# Tuning a nanobody against a Streptomyces STAS domain-containing protein

The target is a STAS domain-containing protein from Streptomyces: MSDLRLSSSPPQEAGLEVAVAPGPRSGTVQVVVSGEIDLDNAVFLRRVLLTALVSHRGTLLVDLDRVAFCDCAGLNTLLAARCAALRAGRGLRITAAGRRVERLLDLTGTRSLFM

The starting binder is this nanobody, numbered sequentially along its chain: QVQLVESGGGMVQPGGSLRLSCAASGFTFSKVPMSWVRRAPGKGPEWVSTINPSGSTTSYADSVKGRFTISRDNAKNTLYLQMNSLKPEDTALYYCTADFRYTDYGRKYRVTYWGQGTQVTVSS

In silico complex, binder last:
């Protein structure tokens, strides 16, 4: 299983896009996020992550490589989703992150929580 | 739980035909636009075709127009891709996708669910 990011060929709506697919291994689910994560859309992202956790019954593998911006609201959403996953006996890992997300994880000291 | 299960892939000679199927469950299939996306070895995903919820409007990538036909049977919750005049460059893992669009607080969001894919190999 490799890159499941959306093609730019079909019409796309502005804002946040999320792709949810079976993970490369049994017991995982891949979630690919594109766009910007901020206070306005953090609630939507939380809902998608929690739905994927319940629906696929597996560890969330979150790819943030195409996320151009993520603030503290976005980080709190990821932390909350991780907590929910752990309570369900699963996990949440960030499998890829762009430069801005990497910097946020470093500055807040939270990187190891998602590994 | 949204589930998409593709089938019908296989090995064919150039010029041959295959029909892919995608069995959908866990959502109201007849209200959701559906697409086929393929991924060739060593390449990123390539959009192939899209069909609207009723099946009345279809669209295709230039590389497959005239050779591929997307269709859906809303009574059977099944999406199809008829592939004719197959070429070696059509070799790929073909995914069924379901495209959910939402508006929340005036903002637009898109969530796309993918199946595990079915392999199509075109070689002599």
């Amino acid at each position: 299983m490799s890159d499941l990011r959306l093609s730019s060929s079909p019409p796309q709506e502005a804002g946040l896009e999320v792709a949810v697919a079976p993970g490369p291994r049994s017991g995982t689910v891949q979630v690919v996020v594109s766009g910007e994560i901020d206070l306005d859309n953090a609630v939507f992202l939380r809902r998608v992550l929690l739905t994927a956790l319940v629906s696929h019954r597996g560890t969330l593998l979150v790819d943030l490589d195409r996320v151009a911006f993520c603030d503290c609201a976005g980080l709190n959403t990821l932390l909350a989703a991780r907590c929910a996953a752990l309570r369900a006996g699963r996990g949440l890992r960030i499998t890829a992150a762009g430069r801005r997300v990497e910097r946020l994880l470093d500055l807040t000291g939270t990187r190891s929580l998602f590994m | 739980q949204v589930q998409l299960v593709e089938s019908g892939g296989g090995m064919v000679q150039p010029g041959g035909s295959l029909r892919l199927s995608c069995a959908a469950s866990g959502f109201t299939f007849s209200k959701v636009p559906m697409s086929w996306v393929r991924r060739a070895p060593g390449k990123g995903p390539e959009w192939v075709s899209t069909i609207n919820p009723s099946g009345s409007t279809t669209s295709y990538a230039d590389s497959v127009k005239g050779r591929f036909t997307i269709s859906r049977d809303n009574a059977k919750n099944t999406l199809y891709l008829q592939m004719n005049s197959l070429k070696p460059e059509d070799t790929a893992l073909y995914y069924c996708t379901a495209d959910f669009r939402y508006t929340d607080y005036g903002r637009k969001y898109r969530v796309t669910y993918w199946g595990q894919g079915t392999q199509v190999t075109v070689s002599s």

All structures and binding outcomes here are computed predictions, with no experiment behind them.

## Trial 1: R110K and T112Y

Problem: What is the predicted verdict on R110K with T112Y, both in the binder's CDR3 loop?

Solution: Unfavorable, with weaker predicted binding. Binder Arg110 forms backbone hydrogen bonds with target Leu16 and Val18 and rests against Glu17. Lysine loses the Leu16 bond. Binder Tyr112 keeps threonine's backbone bonds to target Val18 and Val20 and adds contact with Leu6 and Ala19. The lost bond may matter, but neither substitution is tested alone. The template, meaning the best design so far, remains the starting nanobody.

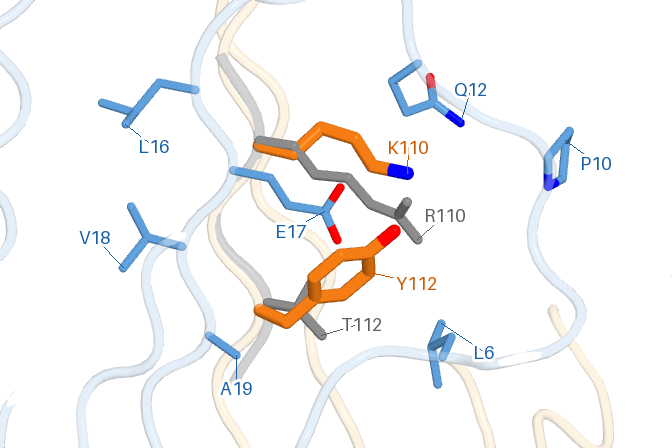
R110K and T112Y, with old side chains in gray, new ones in orange, and target residues including Leu16, Glu17 and Ala19 in blue. Each close-up shows one of several predicted models, with close polar atoms joined by dashes; the discussion ignores those that don't recur across predictions.

## Trial 2: K108H

Problem: Does predicted binding go down after K108H in CDR3?

Solution: No, it stays about level. Binder Lys108 lies against target Glu13, whereas histidine lies against target Pro11, and binder Pro45 loses touch with target Leu4. The changes appear to balance, and the template keeps lysine.

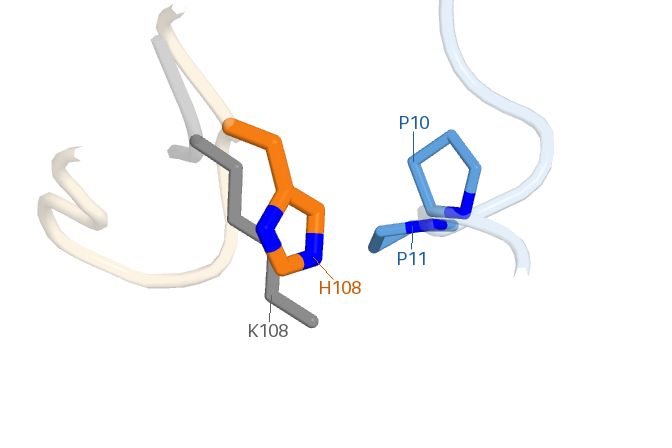
K108H near target Pro10 and Pro11, with the old binder laid onto the new pose.

## Trial 3: T103S, R107S and V111A

Problem: Do T103S, R107S and V111A, all in CDR3, weaken or strengthen the modelled association?

Solution: They weaken it. Binder Arg107 forms a salt bridge with target Asp40, while serine only grazes target Glu13. Binder Val111 touches target Phe44, and the smaller alanine touches Val48 instead, with binder Tyr105 now meeting Phe44. Position 103 has no lasting contact either way. Losing a charge pair or hydrophobic bulk could explain the decline, and the template stands.

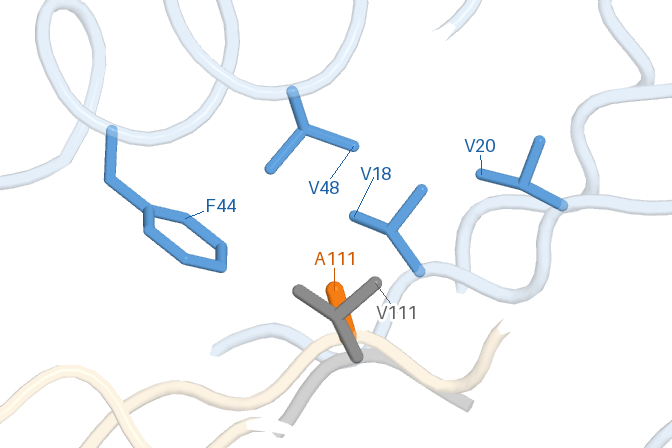
V111A among target Val18, Val20, Phe44 and Val48.

## Trial 4: T103S

Problem: Is the variant with only T103S predicted to be a better binder than the template?

Solution: No, they are on par. Neither threonine nor serine holds a steady contact with the target here, so the missing methyl group seems unimportant. This suggests that the previous decline comes from position 107, position 111 or both. The template keeps Thr103.

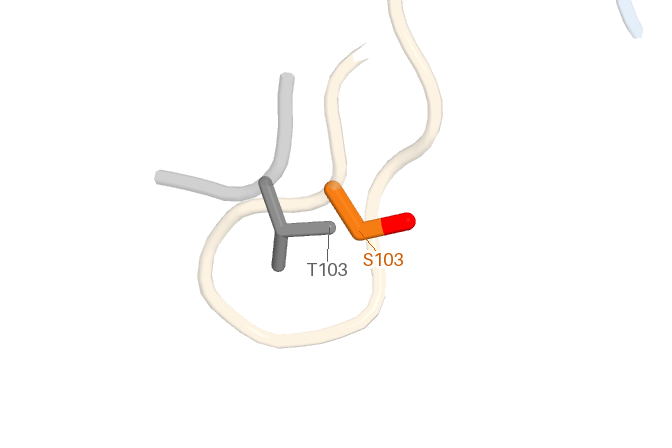
T103S, with no target residue close enough to be drawn.

## Trial 5: V111N

Problem: Before V111N goes on an order sheet, is it expected to hurt binding?

Solution: Yes, predicted binding suffers badly. Binder Val111 sits against Phe44 on a target helix, but the asparagine variant cannot be placed reliably, so its contacts are unknown. A polar amide probably suits this hydrophobic surface poorly, since burying it costs hydrogen bonds to water. The substitution is dropped.

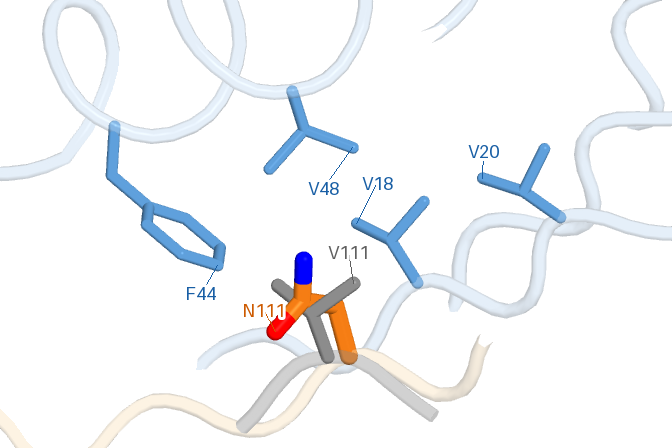
V111N with target Val18, Val20, Phe44 and Val48.

## Trial 6: R101F and T112Y

Problem: Is it true that R101F with T112Y, both in CDR3, gives poorer predicted binding than the template?

Solution: Yes, it does. Binder Arg101 forms a salt bridge with target Glu13, and phenylalanine finds no steady partner in exchange. Binder Tyr112 preserves the backbone bonds to target Val18 and Val20 and leans on Glu17 and Ala19. The uncompensated loss of the salt bridge is a plausible cause, though tyrosine could contribute. Neither substitution is kept.

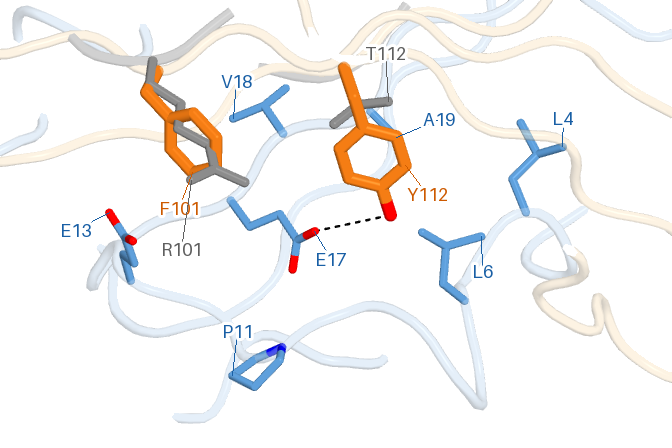
R101F and T112Y with target residues including Pro11, Glu13, Glu17 and Ala19.

## Trial 7: Y113G

Problem: What is the computed verdict on Y113G in CDR3?

Solution: Strongly unfavorable, with much weaker predicted binding. Binder Tyr113 rests on Val20 in a target strand, and the glycine variant has no dependable binding arrangement. Glycine removes the ring and makes the backbone more flexible, which may unsettle the neighboring bonds from binder Thr112 and Trp114 to that strand. The template keeps tyrosine.

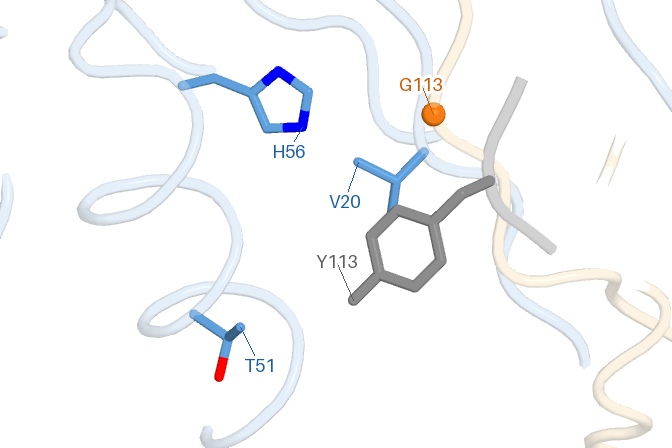
Y113G laid onto the earlier design's pose, near target Val20, Thr51 and His56.

## Trial 8: R110S and V111I

Problem: After R110S and V111I, does modelled binding go down?

Solution: Yes, it goes down. Binder Ser110 retains both backbone bonds to target Leu16 and Val18 but loses arginine's contact with Glu17. Binder Ile111 reaches target Val18 and Val48 as well as valine's partner, Phe44. That wider hydrophobic contact looks useful, so the likelier cost is removing a long, positive side chain beside a glutamate, although the pair cannot prove it. The template is unchanged.

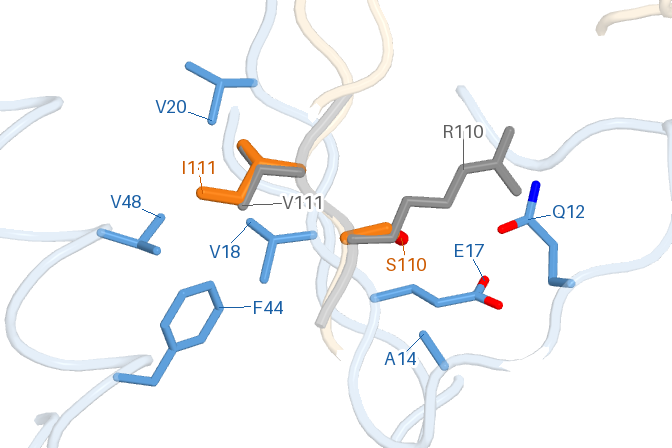
R110S and V111I with target residues including Glu17, Val18, Phe44 and Val48.

## Trial 9: R110Q

Problem: Does R110Q weaken or strengthen the predicted association?

Solution: It weakens it greatly. Binder Arg110 lies along target Leu16, Glu17 and Val18, whereas the glutamine variant yields no trustworthy placement. Glutamine is fairly long but neutral, which suggests that positive charge near target Glu17 matters. The contacts do not explain why it fares worse than the serine-containing pair. Arginine stays.

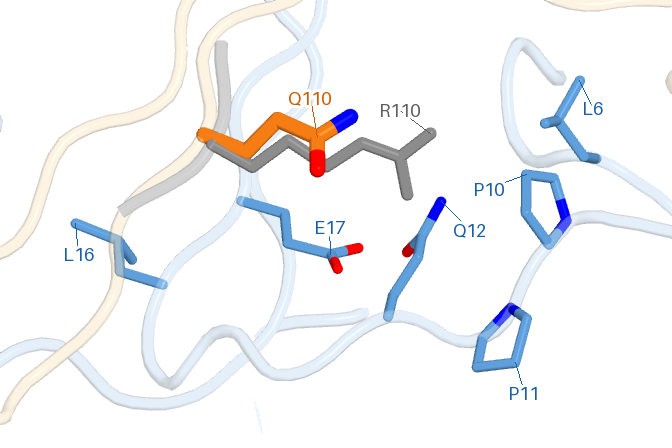
R110Q with target residues including Pro11, Gln12, Leu16 and Glu17.

## Trial 10: R101F and K108H

Problem: Is the variant combining R101F and K108H predicted to be a better binder than the template?

Solution: Yes, it is the better predicted binder. The pose shifts, and both positions give up their contacts with target Glu13. Binder Phe101 lies against target Pro10 and Pro11 and makes a backbone hydrogen bond with Ser7. Binder His108 also meets target Pro11 and makes a backbone bond with Gly15. Binder Phe100 and Tyr102 gain contact with target Leu6, while target Leu4 trades binder Pro45 and Trp114 for Tyr102.

Aromatic rings often sit well on proline, which may favor this arrangement. Since K108H alone is neutral and R101F loses alongside T112Y, the two appear to cooperate, though R101F is not tested alone. Both enter the template.

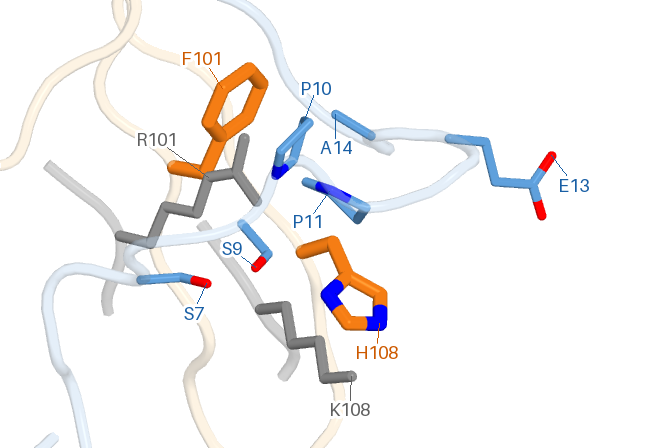
R101F and K108H with target residues including Ser7, Pro10, Pro11 and Glu13.

## Trial 11: Y105L, V111F and T112Y

Problem: Are the CDR3 substitutions Y105L, V111F and T112Y together expected to hurt binding?

Solution: No, they are predicted to help. Where binder Val111 touches only target Phe44, phenylalanine spans Val18 and Val20 on the strand and Phe44, Val48 and Thr51 on the helix. Binder Tyr112 keeps its backbone bonds, adds a hydrogen bond to target Ser7, and lies over Glu17 and Ala19. Binder Leu105 gives up tyrosine's hydrogen bond to the backbone of target Met1.

Elsewhere, target Ser55 gains contacts with binder Val2 and Tyr113 as binder Gln1 stops resting on it. Filling the hydrophobic space between strand and helix is a plausible benefit, but the credit belongs to the group. All three join the template.

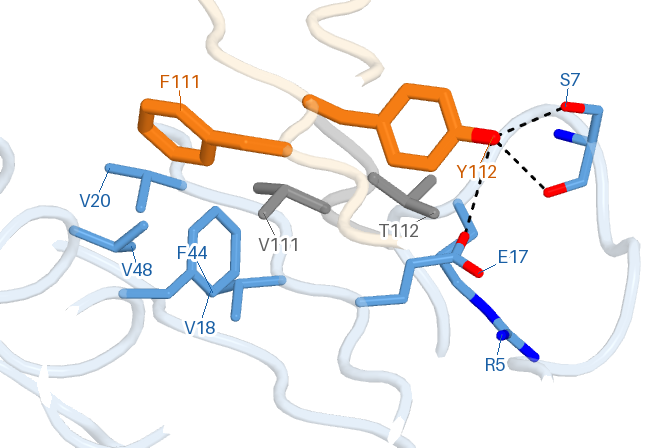
V111F and T112Y with target residues including Ser7, Glu17, Val20, Phe44 and Val48.

## Trial 12: Y109H and Y112F

Problem: Would a colleague be correct to expect poorer binding from Y109H with Y112F in CDR3?

Solution: Yes, predicted binding is poorer. Binder His109 retains tyrosine's contacts with target Asn41 and Phe44, but exchanges packing against Leu16 for a hydrogen bond to its backbone. Binder Phe112, lacking the hydroxyl, loses the bond to target Ser7 and the contact with Glu17. A new salt bridge between binder Arg107 and target Asp38 does not make up the difference. Either substitution could be responsible, and both tyrosines stay.

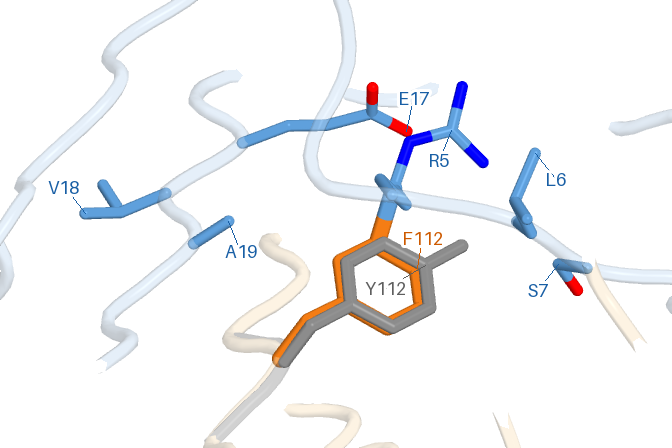
Y112F with target residues including Ser7, Glu17 and Ala19.

## Trial 13: S35R, R110S and Y113K

Problem: What is the predicted verdict on S35R in CDR1 together with R110S and Y113K?

Solution: Very unfavorable, with far weaker predicted binding. In the template, binder Ser35 has no stable target contact, Arg110 meets target Glu17, and Tyr113 touches target Val20, Thr51, Ser55 and His56. The variant's placement is too uncertain to read. Losing the charge at 110 and the ring at 113 fits earlier declines, while the effect of Arg35 cannot be separated. None is carried forward.

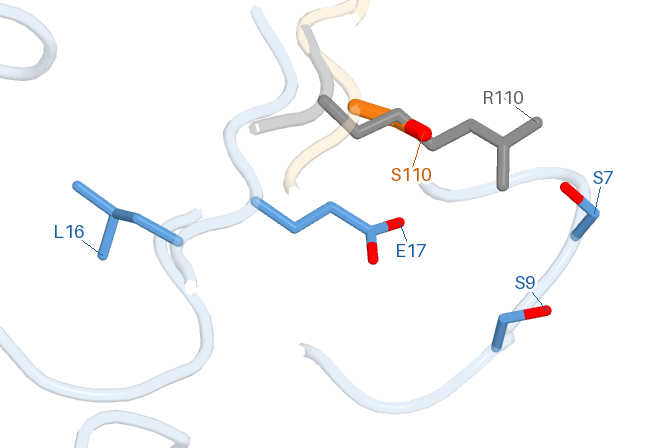
R110S laid onto the earlier design's pose, near target Ser7, Ser9, Leu16 and Glu17.

## Trial 14: F111L

Problem: Does computed binding go down after F111L?

Solution: Yes, it falls steeply. Binder Leu111 still touches target Val18 and Val48 but loses phenylalanine's reach to Val20, Phe44 and Thr51. Binder Val2 and Tyr113 also lose their contacts with target Ser55. This single substitution isolates the value of Phe111 in this template: hydrophobicity alone seems insufficient, and a broad ring probably bridges strand and helix better. Phenylalanine stays.

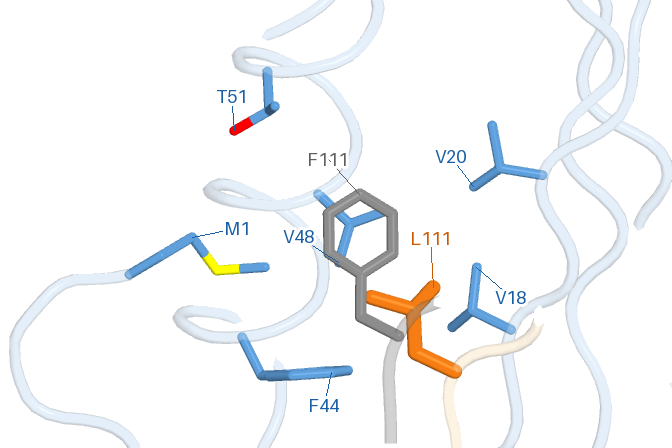
F111L with target residues including Val18, Val20, Phe44, Val48 and Thr51.

## Trial 15: Y112M and Y113V

Problem: Do Y112M and Y113V weaken or strengthen the modelled association?

Solution: They weaken it greatly. Binder Met112 preserves the backbone bonds and the contact with target Ala19, but loses Ser7 and Glu17. Binder Val113 only brushes target Val20 and His56 and no longer reaches Thr51 or Ser55. Backbone pairing at 112 therefore seems insufficient without suitable side chains, although the loss cannot be divided between the two. The template is unchanged.

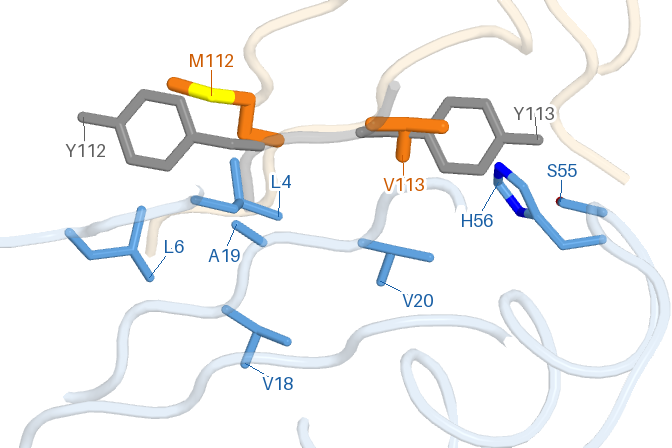
Y112M and Y113V with target residues including Ala19, Val20, Ser55 and His56.

## Trial 16: R110K

Problem: Is the R110K variant predicted to be a better binder than the template?

Solution: Yes, it is the better predicted binder. Binder Lys110 keeps arginine's backbone bonds to target Leu16 and Val18 and its contact with Glu17, and adds Pro11 and Ala14. Binder Pro33 and Pro53 now touch target Ser8, and binder Phe101 reaches target Ser9.

Lysine preserves the charge, and its slimmer tip may fit better beside the target loop. In trial 1 the same substitution, paired with T112Y, loses the Leu16 bond, so its value appears to depend on the surrounding residues and pose. Lys110 enters the template.

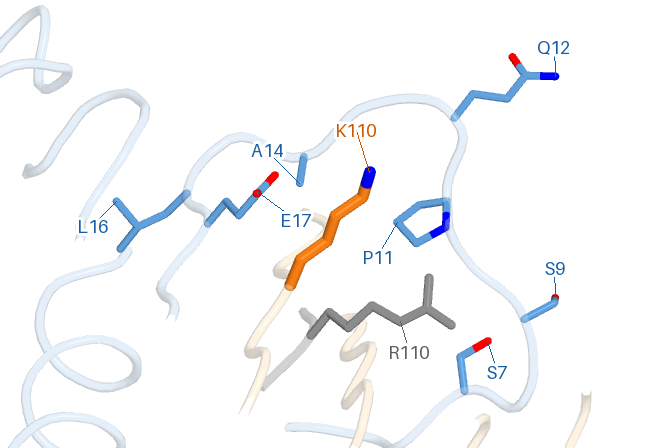
R110K with target residues including Pro11, Ala14, Leu16 and Glu17.

## The resulting design and what the target favors

The best design carries R101F, Y105L, K108H, R110K, V111F and T112Y. Its interface is modelled with confidence, and its predicted binding is far better than the starting nanobody's.

Its sequence is: QVQLVESGGGMVQPGGSLRLSCAASGFTFSKVPMSWVRRAPGKGPEWVSTINPSGSTTSYADSVKGRFTISRDNAKNTLYLQMNSLKPEDTALYYCTADFFYTDLGRHYKFYYWGQGTQVTVSS

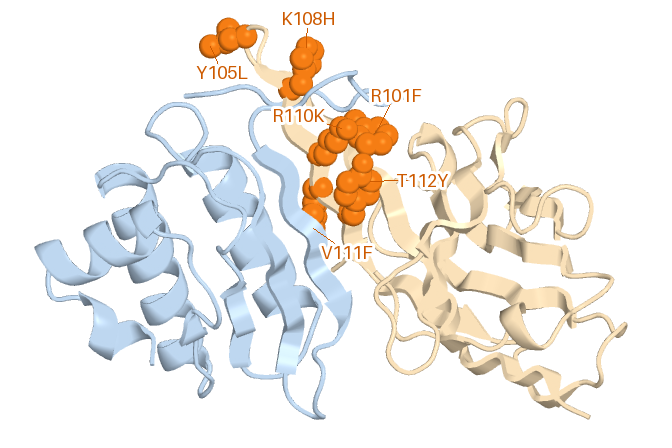
The whole final complex, with the target in pale blue, the binder in pale orange, and side chains that differ from the start as orange spheres.

The predictions favor a binder whose positions 110, 112 and 114 pair backbone to backbone with the target strand from Leu16 to Val20. Along this stretch they favor a positive side chain at 110 beside target Glu17, preferably lysine in the final setting, and phenylalanine at 111 between strand and helix. Tyrosine is favored at 113, facing target Val20, Ser55 and His56. Tyrosines at 109 and 112 also look suitable, on evidence from combined substitutions only.

Binder Phe101 and His108 are favored as a pair against the target loop around Pro10 and Pro11, while position 103 accepts serine, at least in the starting pose. The predictions disfavor neutral replacements at 110, a polar residue or a step down from phenylalanine to leucine at 111, and removal of the ring at 113.